The starting design was a 64-residue helical minibinder that lay across the strands of its target, an immunoglobulin V-set domain-containing protein from Pseudocrenilabrinae.

Target: MYCQCYSILWECILMFSCISVKAGKSISIPCFYHYQYRDHVKYLCKGYFWRSCKYAVKTNEADPSGKYLISDDKKEQIFTVTINHLTNQNTDYWCGLKNTALDNGVYFQLLVTNGKCLFL

Starting design: EEEEISEEDEERLRRYARVAKRLAKKNEGEDPEAFMKMVVQGIARAYPRKYRRRFRELLEEIEQ

In silico complex, binder last:
Amino acid sequence: MYCQCYSILWECILMFSCISVKAGKSISIPCFYHYQYRDHVKYLCKGYFWRSCKYAVKTNEADPSGKYLISDDKKEQIFTVTINHLTNQNTDYWCGLKNTALDNGVYFQLLVTNGKCLFL
Amino acid sequence: EEEEISEEDEERLRRYARVAKRLAKKNEGEDPEAFMKMVVQGIARAYPRKYRRRFRELLEEIEQ
Repeated sequence: MYCQCYSILWECILMFSCISVKAGKSISIPCFYHYQYRDHVKYLCKGYFWRSCKYAVKTNEADPSGKYLISDDKKEQIFTVTINHLTNQNTDYWCGLKNTALDNGVYFQLLVTNGKCLFL
Repeated sequence: EEEEISEEDEERLRRYARVAKRLAKKNEGEDPEAFMKMVVQGIARAYPRKYRRRFRELLEEIEQ
């Protein structure tokens, strides 16, 4: 399911499969994983294409800017990524797991509304 | 045909549903249904298809 919009607005202005969030706010995304990955490094990766995405934060290396946060609840097998201070540049991400052979990843997409909190 | 989900997996899906509901509320997004659809799709990639349907049922049943 794509982020489909009206004609000239084929880009995501609308409420389809994308997660809609107001600019300036934060969003937290739960990333569920199988028990076998409990001791693997987890990460958030920014980009549409998994092979070229760039690390935003890892469980073994915090983001010093505070833009990206990650926490790992190994008992519940959930790691949670948080993206602070959202802008319309925060669009495509992967929840990722380091693996010896091939990393595992789950894609998600954000629709950050037009940066203005003046929907008065 | 749907196969039976183990008791351990059932309980884990319940915990996932509670986390998802709590985060949907905390995020205060404009479209909580879209958020839940994304979470459901994450389950579908981590587990066989029968778990996705059960997870949706649990999301409707669970109070936060």

The binder's first two helices covered a largely hydrophobic surface. Y16, V19, L23, V39 and I43 gathered around target P30, F32 and I78, while F35 and M38 rested on target I19 and I29. At the edges, binder R12, R15, N27 and E30 made polar contacts with target Q77, E76, S28 and S20, respectively. All structures and outcomes here are a model's predictions, plausible but untested by experiment.

## Variant 1: F35I

F35I lowered predicted affinity and was dropped. The phenylalanine in helix 2 had spanned target I19, I29 and P30. Isoleucine could not be placed reliably, so poorer coverage by the smaller side chain is only a possible explanation.

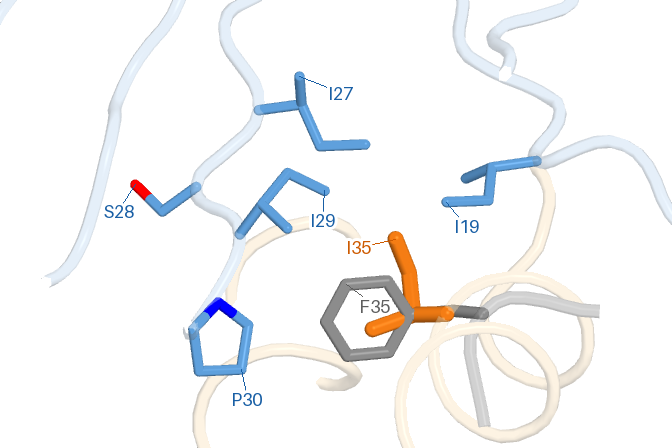
F35I overlaid on the earlier pose, with the old side chain gray, the new one orange, and target residues including I19, I29 and P30 blue. Here and below, any dashes link polar atoms that lie close in one sampled model; the description keeps to bonds found in a majority of the models.

## Variant 2: G29V

G29V ranked far better and became the working design. The loop glycine had grazed target S20, and valine also brushed I19 and I27. Elsewhere, binder Y16 gained a hydrogen bond to the target E76 backbone, while F35 left target I29 and P30. These contacts hardly explain so large a gain; valine may have stiffened the loop.

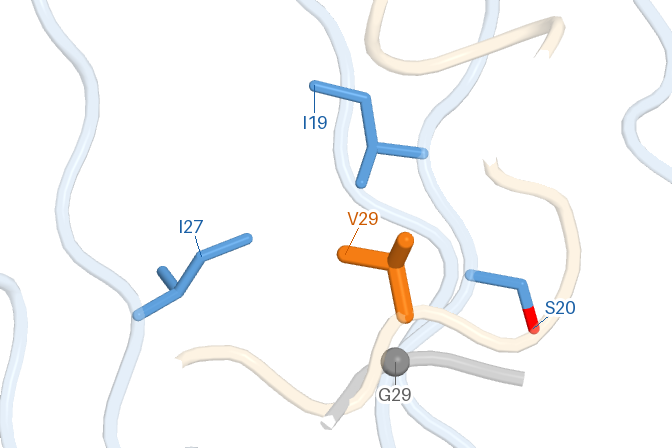
G29V beside target I19, S20 and I27.

## Variant 3: M38A, I43L and R45V

Together, M38A, I43L and R45V ranked worse and were not kept. Alanine touched target S17 and I19 but lacked methionine's reach to I29 and F108. Leucine stayed on target F32, and valine exchanged arginine's hydrogen bond to the target G105 backbone for packing. Any of these helix 2 replacements could have contributed.

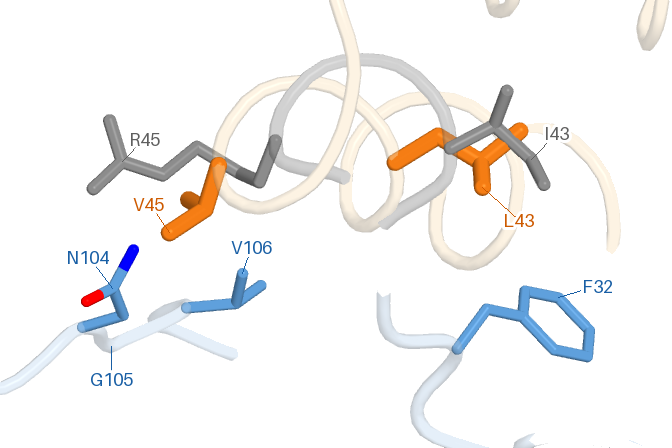
R45V and I43L with target F32, N104, G105 and V106.

## Variant 4: A46S

A46S left predicted affinity about the same, and alanine stayed. Serine kept the contact with target Y33, reached Y37 and hydrogen-bonded to the F32 backbone. The new bond perhaps only repaid the cost of stripping water from the hydroxyl.

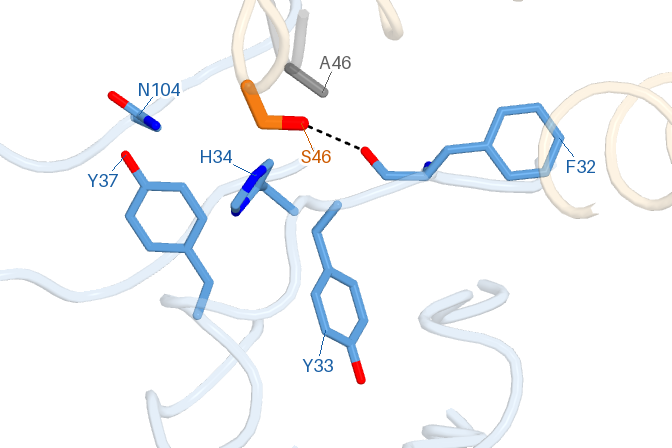
A46S near target F32, Y33 and Y37.

## Variant 5: Y16W

Predicted affinity increased with Y16W, which was carried forward. Like tyrosine, this helix 1 tryptophan lay against target F32 and I78 and bonded to the E76 backbone, although the bond to Q77 disappeared. Its larger ring probably covered the hydrophobic patch more fully. Binder Y47 and F55 also gained contacts with target H34 and F32, respectively.

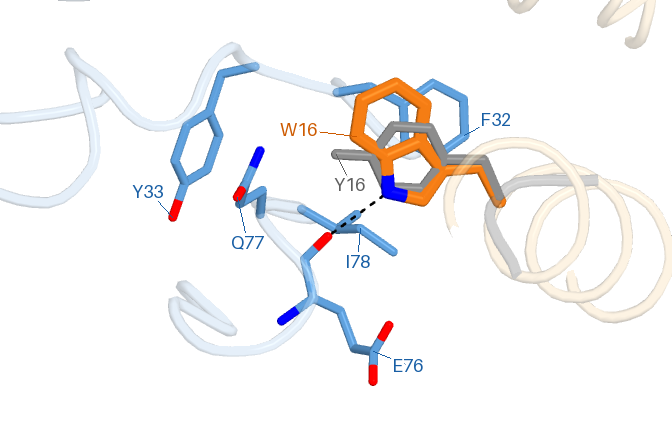
Y16W with target F32, E76 and I78.

## Variant 6: N27K

N27K ranked far worse and was discarded. At the end of helix 1, asparagine had nestled against target I27 and S28 and hydrogen-bonded to the S28 backbone. Lysine made no lasting contact, suggesting that a long, positively charged side chain could not reproduce this close fit.

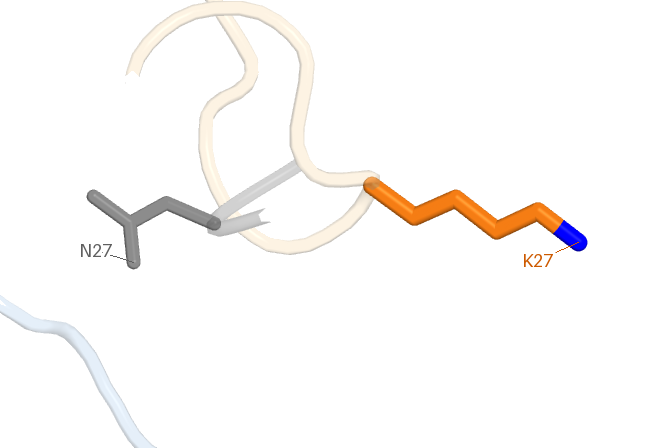
N27K, with the old binder overlaid on the new pose and no target residue near enough to draw.

## Variant 7: R12M, E30A and I43A

Predicted affinity was lower with R12M, E30A and I43A, so none was adopted. Methionine only skimmed target Q77, where arginine had packed, and A30 lacked glutamate's side-chain and backbone hydrogen bonds to target S20. A43 still met target F32. Looser edges may explain the decline, but the replacements were not separated.

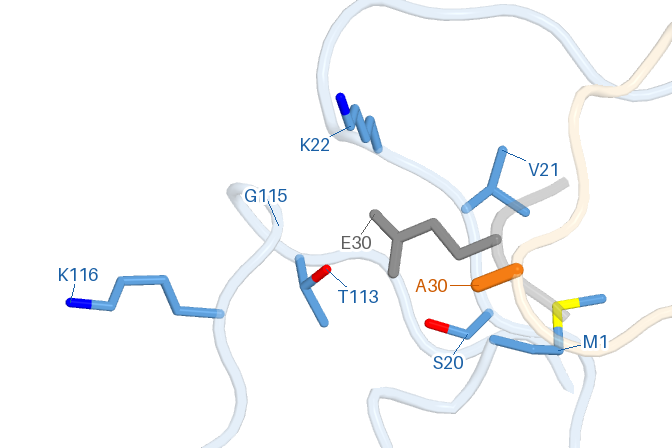
E30A among target residues including M1, S20 and V21.

## Variant 8: L23I, I43P and R45A

The combination of L23I, I43P and R45A ranked worse and was set aside. I23 kept leucine's contact with target P30 and added S28, P43 remained on target F32, and A45 largely withdrew from target V106. Proline, lacking a backbone amide hydrogen, may also have disturbed helix 2.

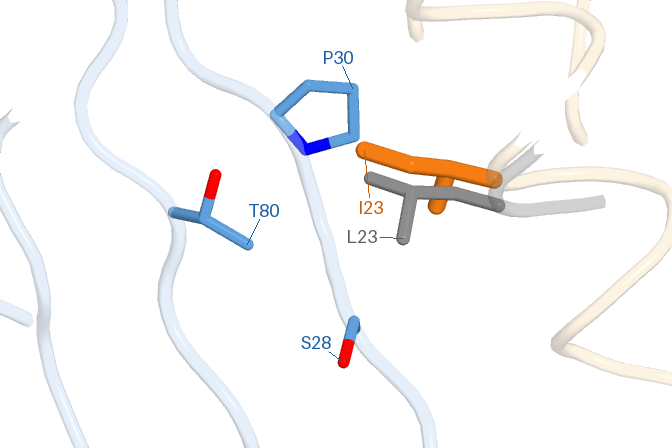
L23I beside target S28, P30 and T80.

## Variant 9: G42T

G42T raised predicted affinity and entered the working design. Glycine had scarcely reached target V106. Threonine packed against target C31 and V106 and hydrogen-bonded to the backbone of P30 and F32. Filling this gap with a hydroxyl-bearing side chain apparently outweighed the contacts lost between binder M38 and target S17, and binder R45 and target V106.

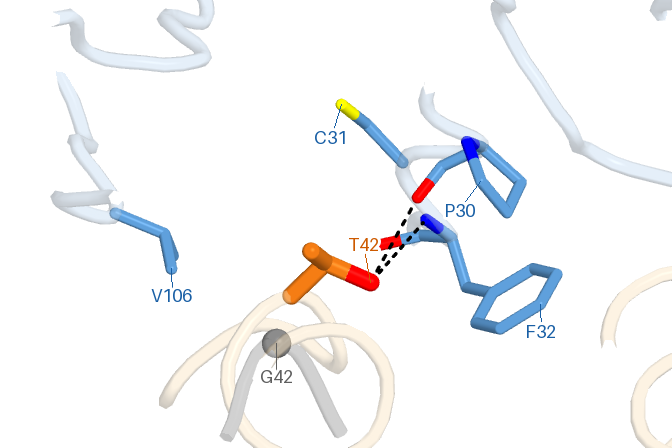
G42T with target P30, C31, F32 and V106.

## Variant 10: N27D

N27D made little difference to the ranking and was not retained. Aspartate, nearly the same shape as asparagine, preserved the contact with target I27 and the bond to the S28 backbone. Set beside the lysine result, this suggested a preference for a short hydrogen-bond acceptor.

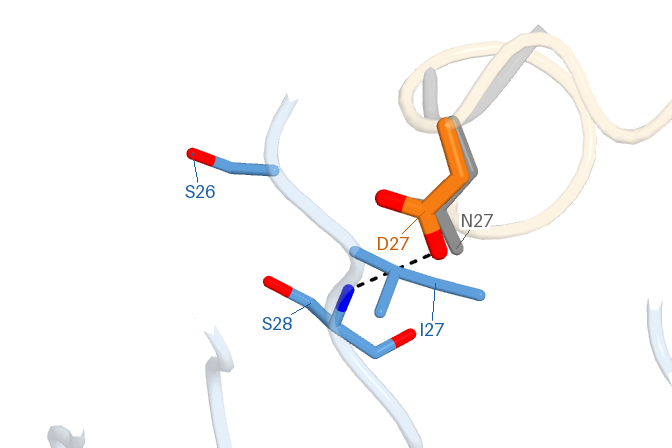
N27D alongside target S26, I27 and S28.

## Variant 11: I43W

Predicted affinity decreased sharply with I43W, and isoleucine remained. Both side chains contacted target F32, but binder A46 lost its contact with target H34. The bulky ring may have pushed this part of helix 2 away.

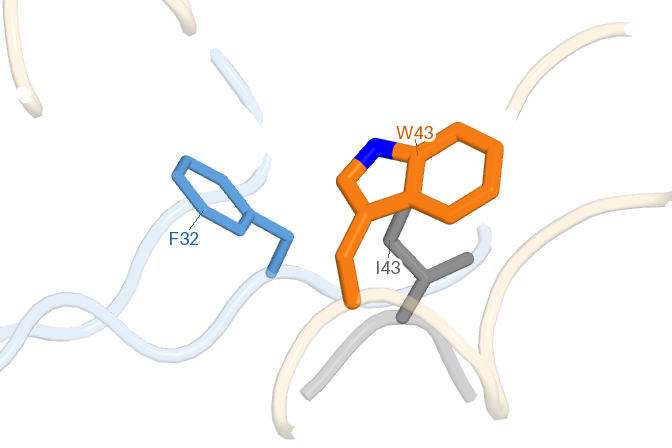
I43W next to target F32.

## Variant 12: A46T

A46T ranked about level with the working design, which stood unchanged. Threonine leaned on target Y37 where alanine had touched H34, and binder K37 left target F16. Exchanging one aromatic partner for another seemed to bring no net benefit.

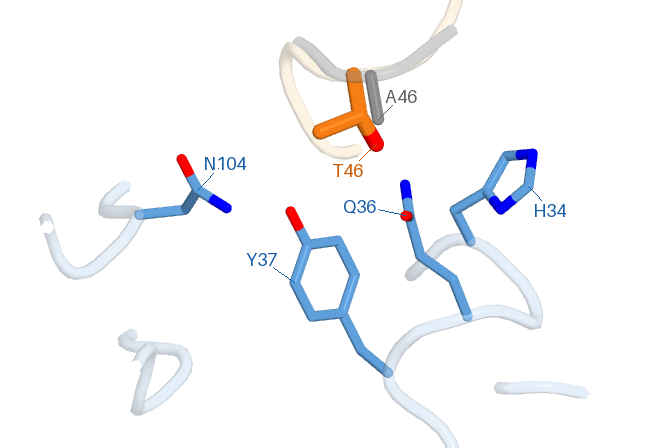
A46T near target H34, Q36, Y37 and N104.

## Variant 13: W16Y, T42G and I43P

With W16Y, T42G and I43P, predicted affinity was far lower, and the variant was rejected. Tyrosine still covered target F32 and I78, but glycine forfeited threonine's bonds to the target backbone. Proline touched target C31 and F32. Reversing two earlier gains probably mattered, perhaps compounded by helix distortion.

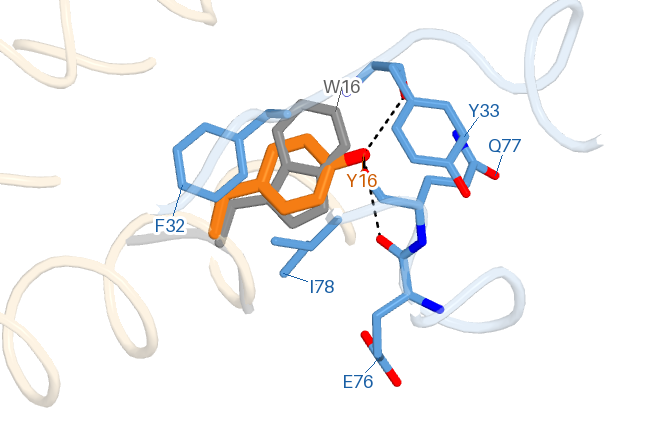
W16Y with target F32, Y33, E76 and I78.

## Variant 14: T42V, I43L and F55Y

T42V, I43L and F55Y together ranked far worse and were dropped. Valine matched threonine's packing against target C31 and V106 but lacked its hydrogen bonds. Leucine stayed against target F32, whereas Y55 in helix 3 nearly lost that contact. The missing hydroxyl at position 42 was a plausible cause, though it was not isolated.

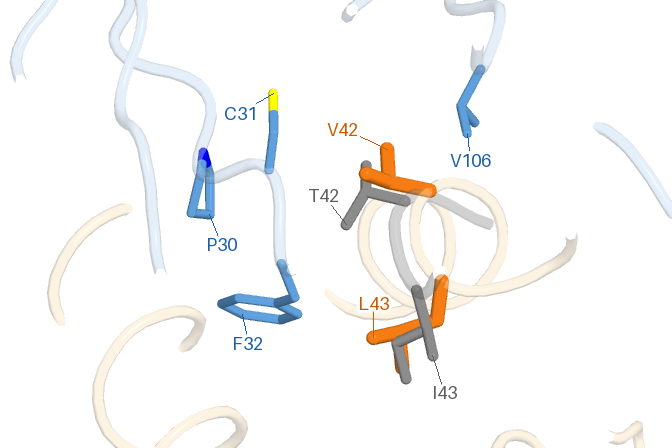
T42V and I43L with target P30, C31, F32 and V106.

## Variant 15: D31N, V39A and A46T

Predicted affinity was higher with D31N, V39A and A46T, and all three joined the working design. In the binder loop, aspartate had lacked a stable partner, whereas asparagine bonded to the backbone of target C18 and S20. A39 gave up most of valine's packing against target P30 and F32, while T46 bonded to the target H34 backbone and touched Y37. Since A46T alone had been neutral, the asparagine amide, both donor and acceptor, was a likely but unproven contributor.

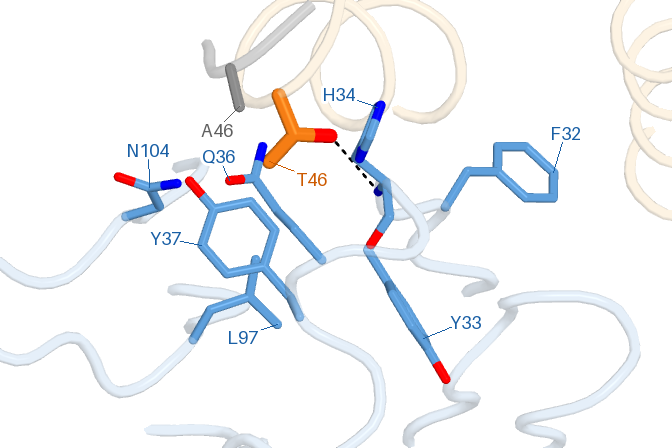
A46T among target residues including Y33, H34 and Y37.

## Variant 16: R12A

R12A decreased predicted affinity, so arginine was kept. It had stretched from helix 1 along target Q77 to hydrogen-bond with the K75 backbone. Alanine held neither contact, presumably being too short.

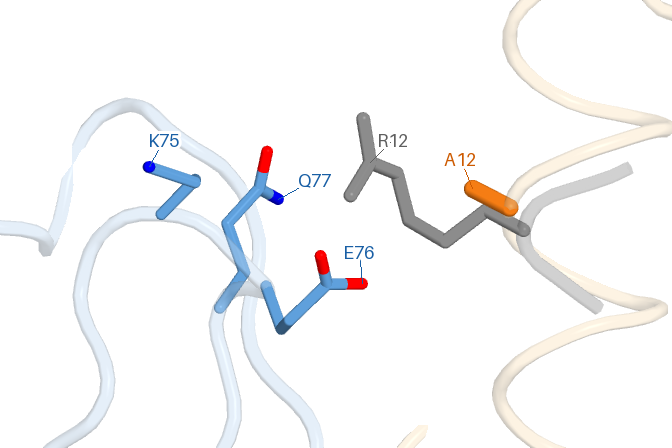
R12A facing target K75, E76 and Q77.

## Variant 17: E30Q

The ranking hardly moved with E30Q, which was not adopted. Glutamine maintained the backbone and side-chain bonds to target S20, while losing glutamate's contacts with V21 and T113. The negative charge therefore appeared dispensable.

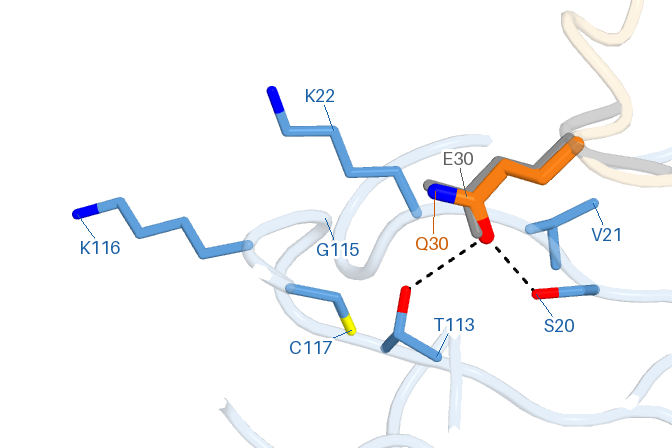
E30Q near target S20, V21 and T113.

## Variant 18: A39N

Predicted affinity was essentially unchanged by A39N, and alanine stayed. Asparagine rested on target P30 and F32, where alanine had merely grazed F32. Added contact at this helix 2 position evidently did not guarantee an advantage.

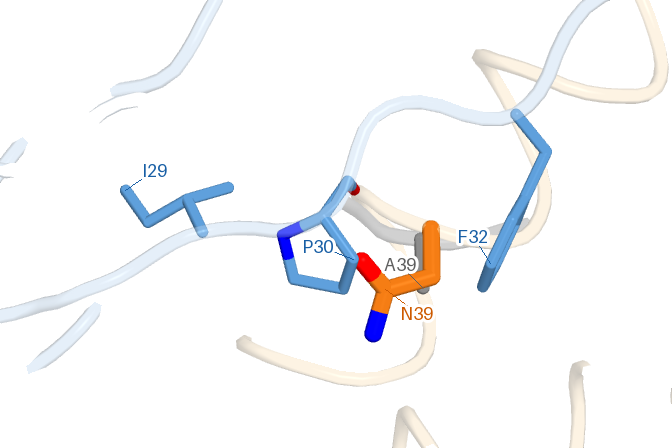
A39N beside target I29, P30 and F32.

## What the target favored

The best design overall was variant 15, which carried Y16W, G29V, D31N, V39A, G42T and A46T and ranked far better than the start.

Final design: EEEEISEEDEERLRRWARVAKRLAKKNEVENPEAFMKMAVQTIARTYPRKYRRRFRELLEEIEQ

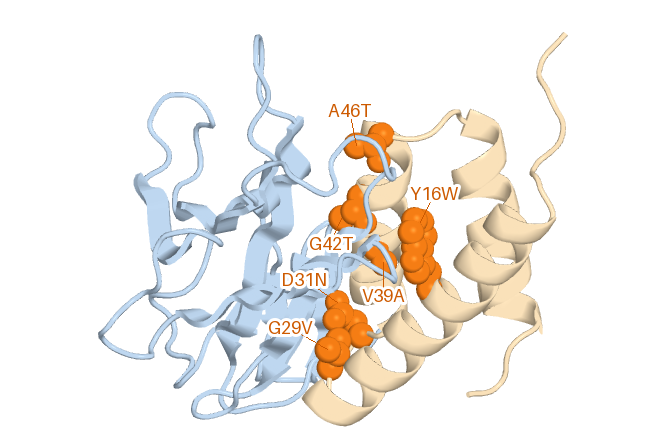
The final complex, with the target pale blue, the binder pale orange and side chains differing from the start as orange spheres.

The predictions favored a hydrophobic centre. Tryptophan at binder position 16 covered target F32 and I78, a moderately sized isoleucine at 43 met F32, and binder F35 and M38 reached target I19 and I29. Positions 39 and 46 tolerated several small side chains.

Around this centre, they favored hydrogen bonds to the target's backbone: threonine at binder position 42, asparagine or aspartate at 27, and a long arginine at 12. The binder loop beside target S20 did best with valine at 29, glutamate or glutamine at 30 and, less certainly, asparagine at 31.

The replacements to avoid in the binder, by these predictions, were chiefly lysine at 27 and tryptophan at 43, followed by alanine at 12 and isoleucine at 35. Proline at 43 and valine at 42 also looked unfavorable, although both were tried only alongside other replacements.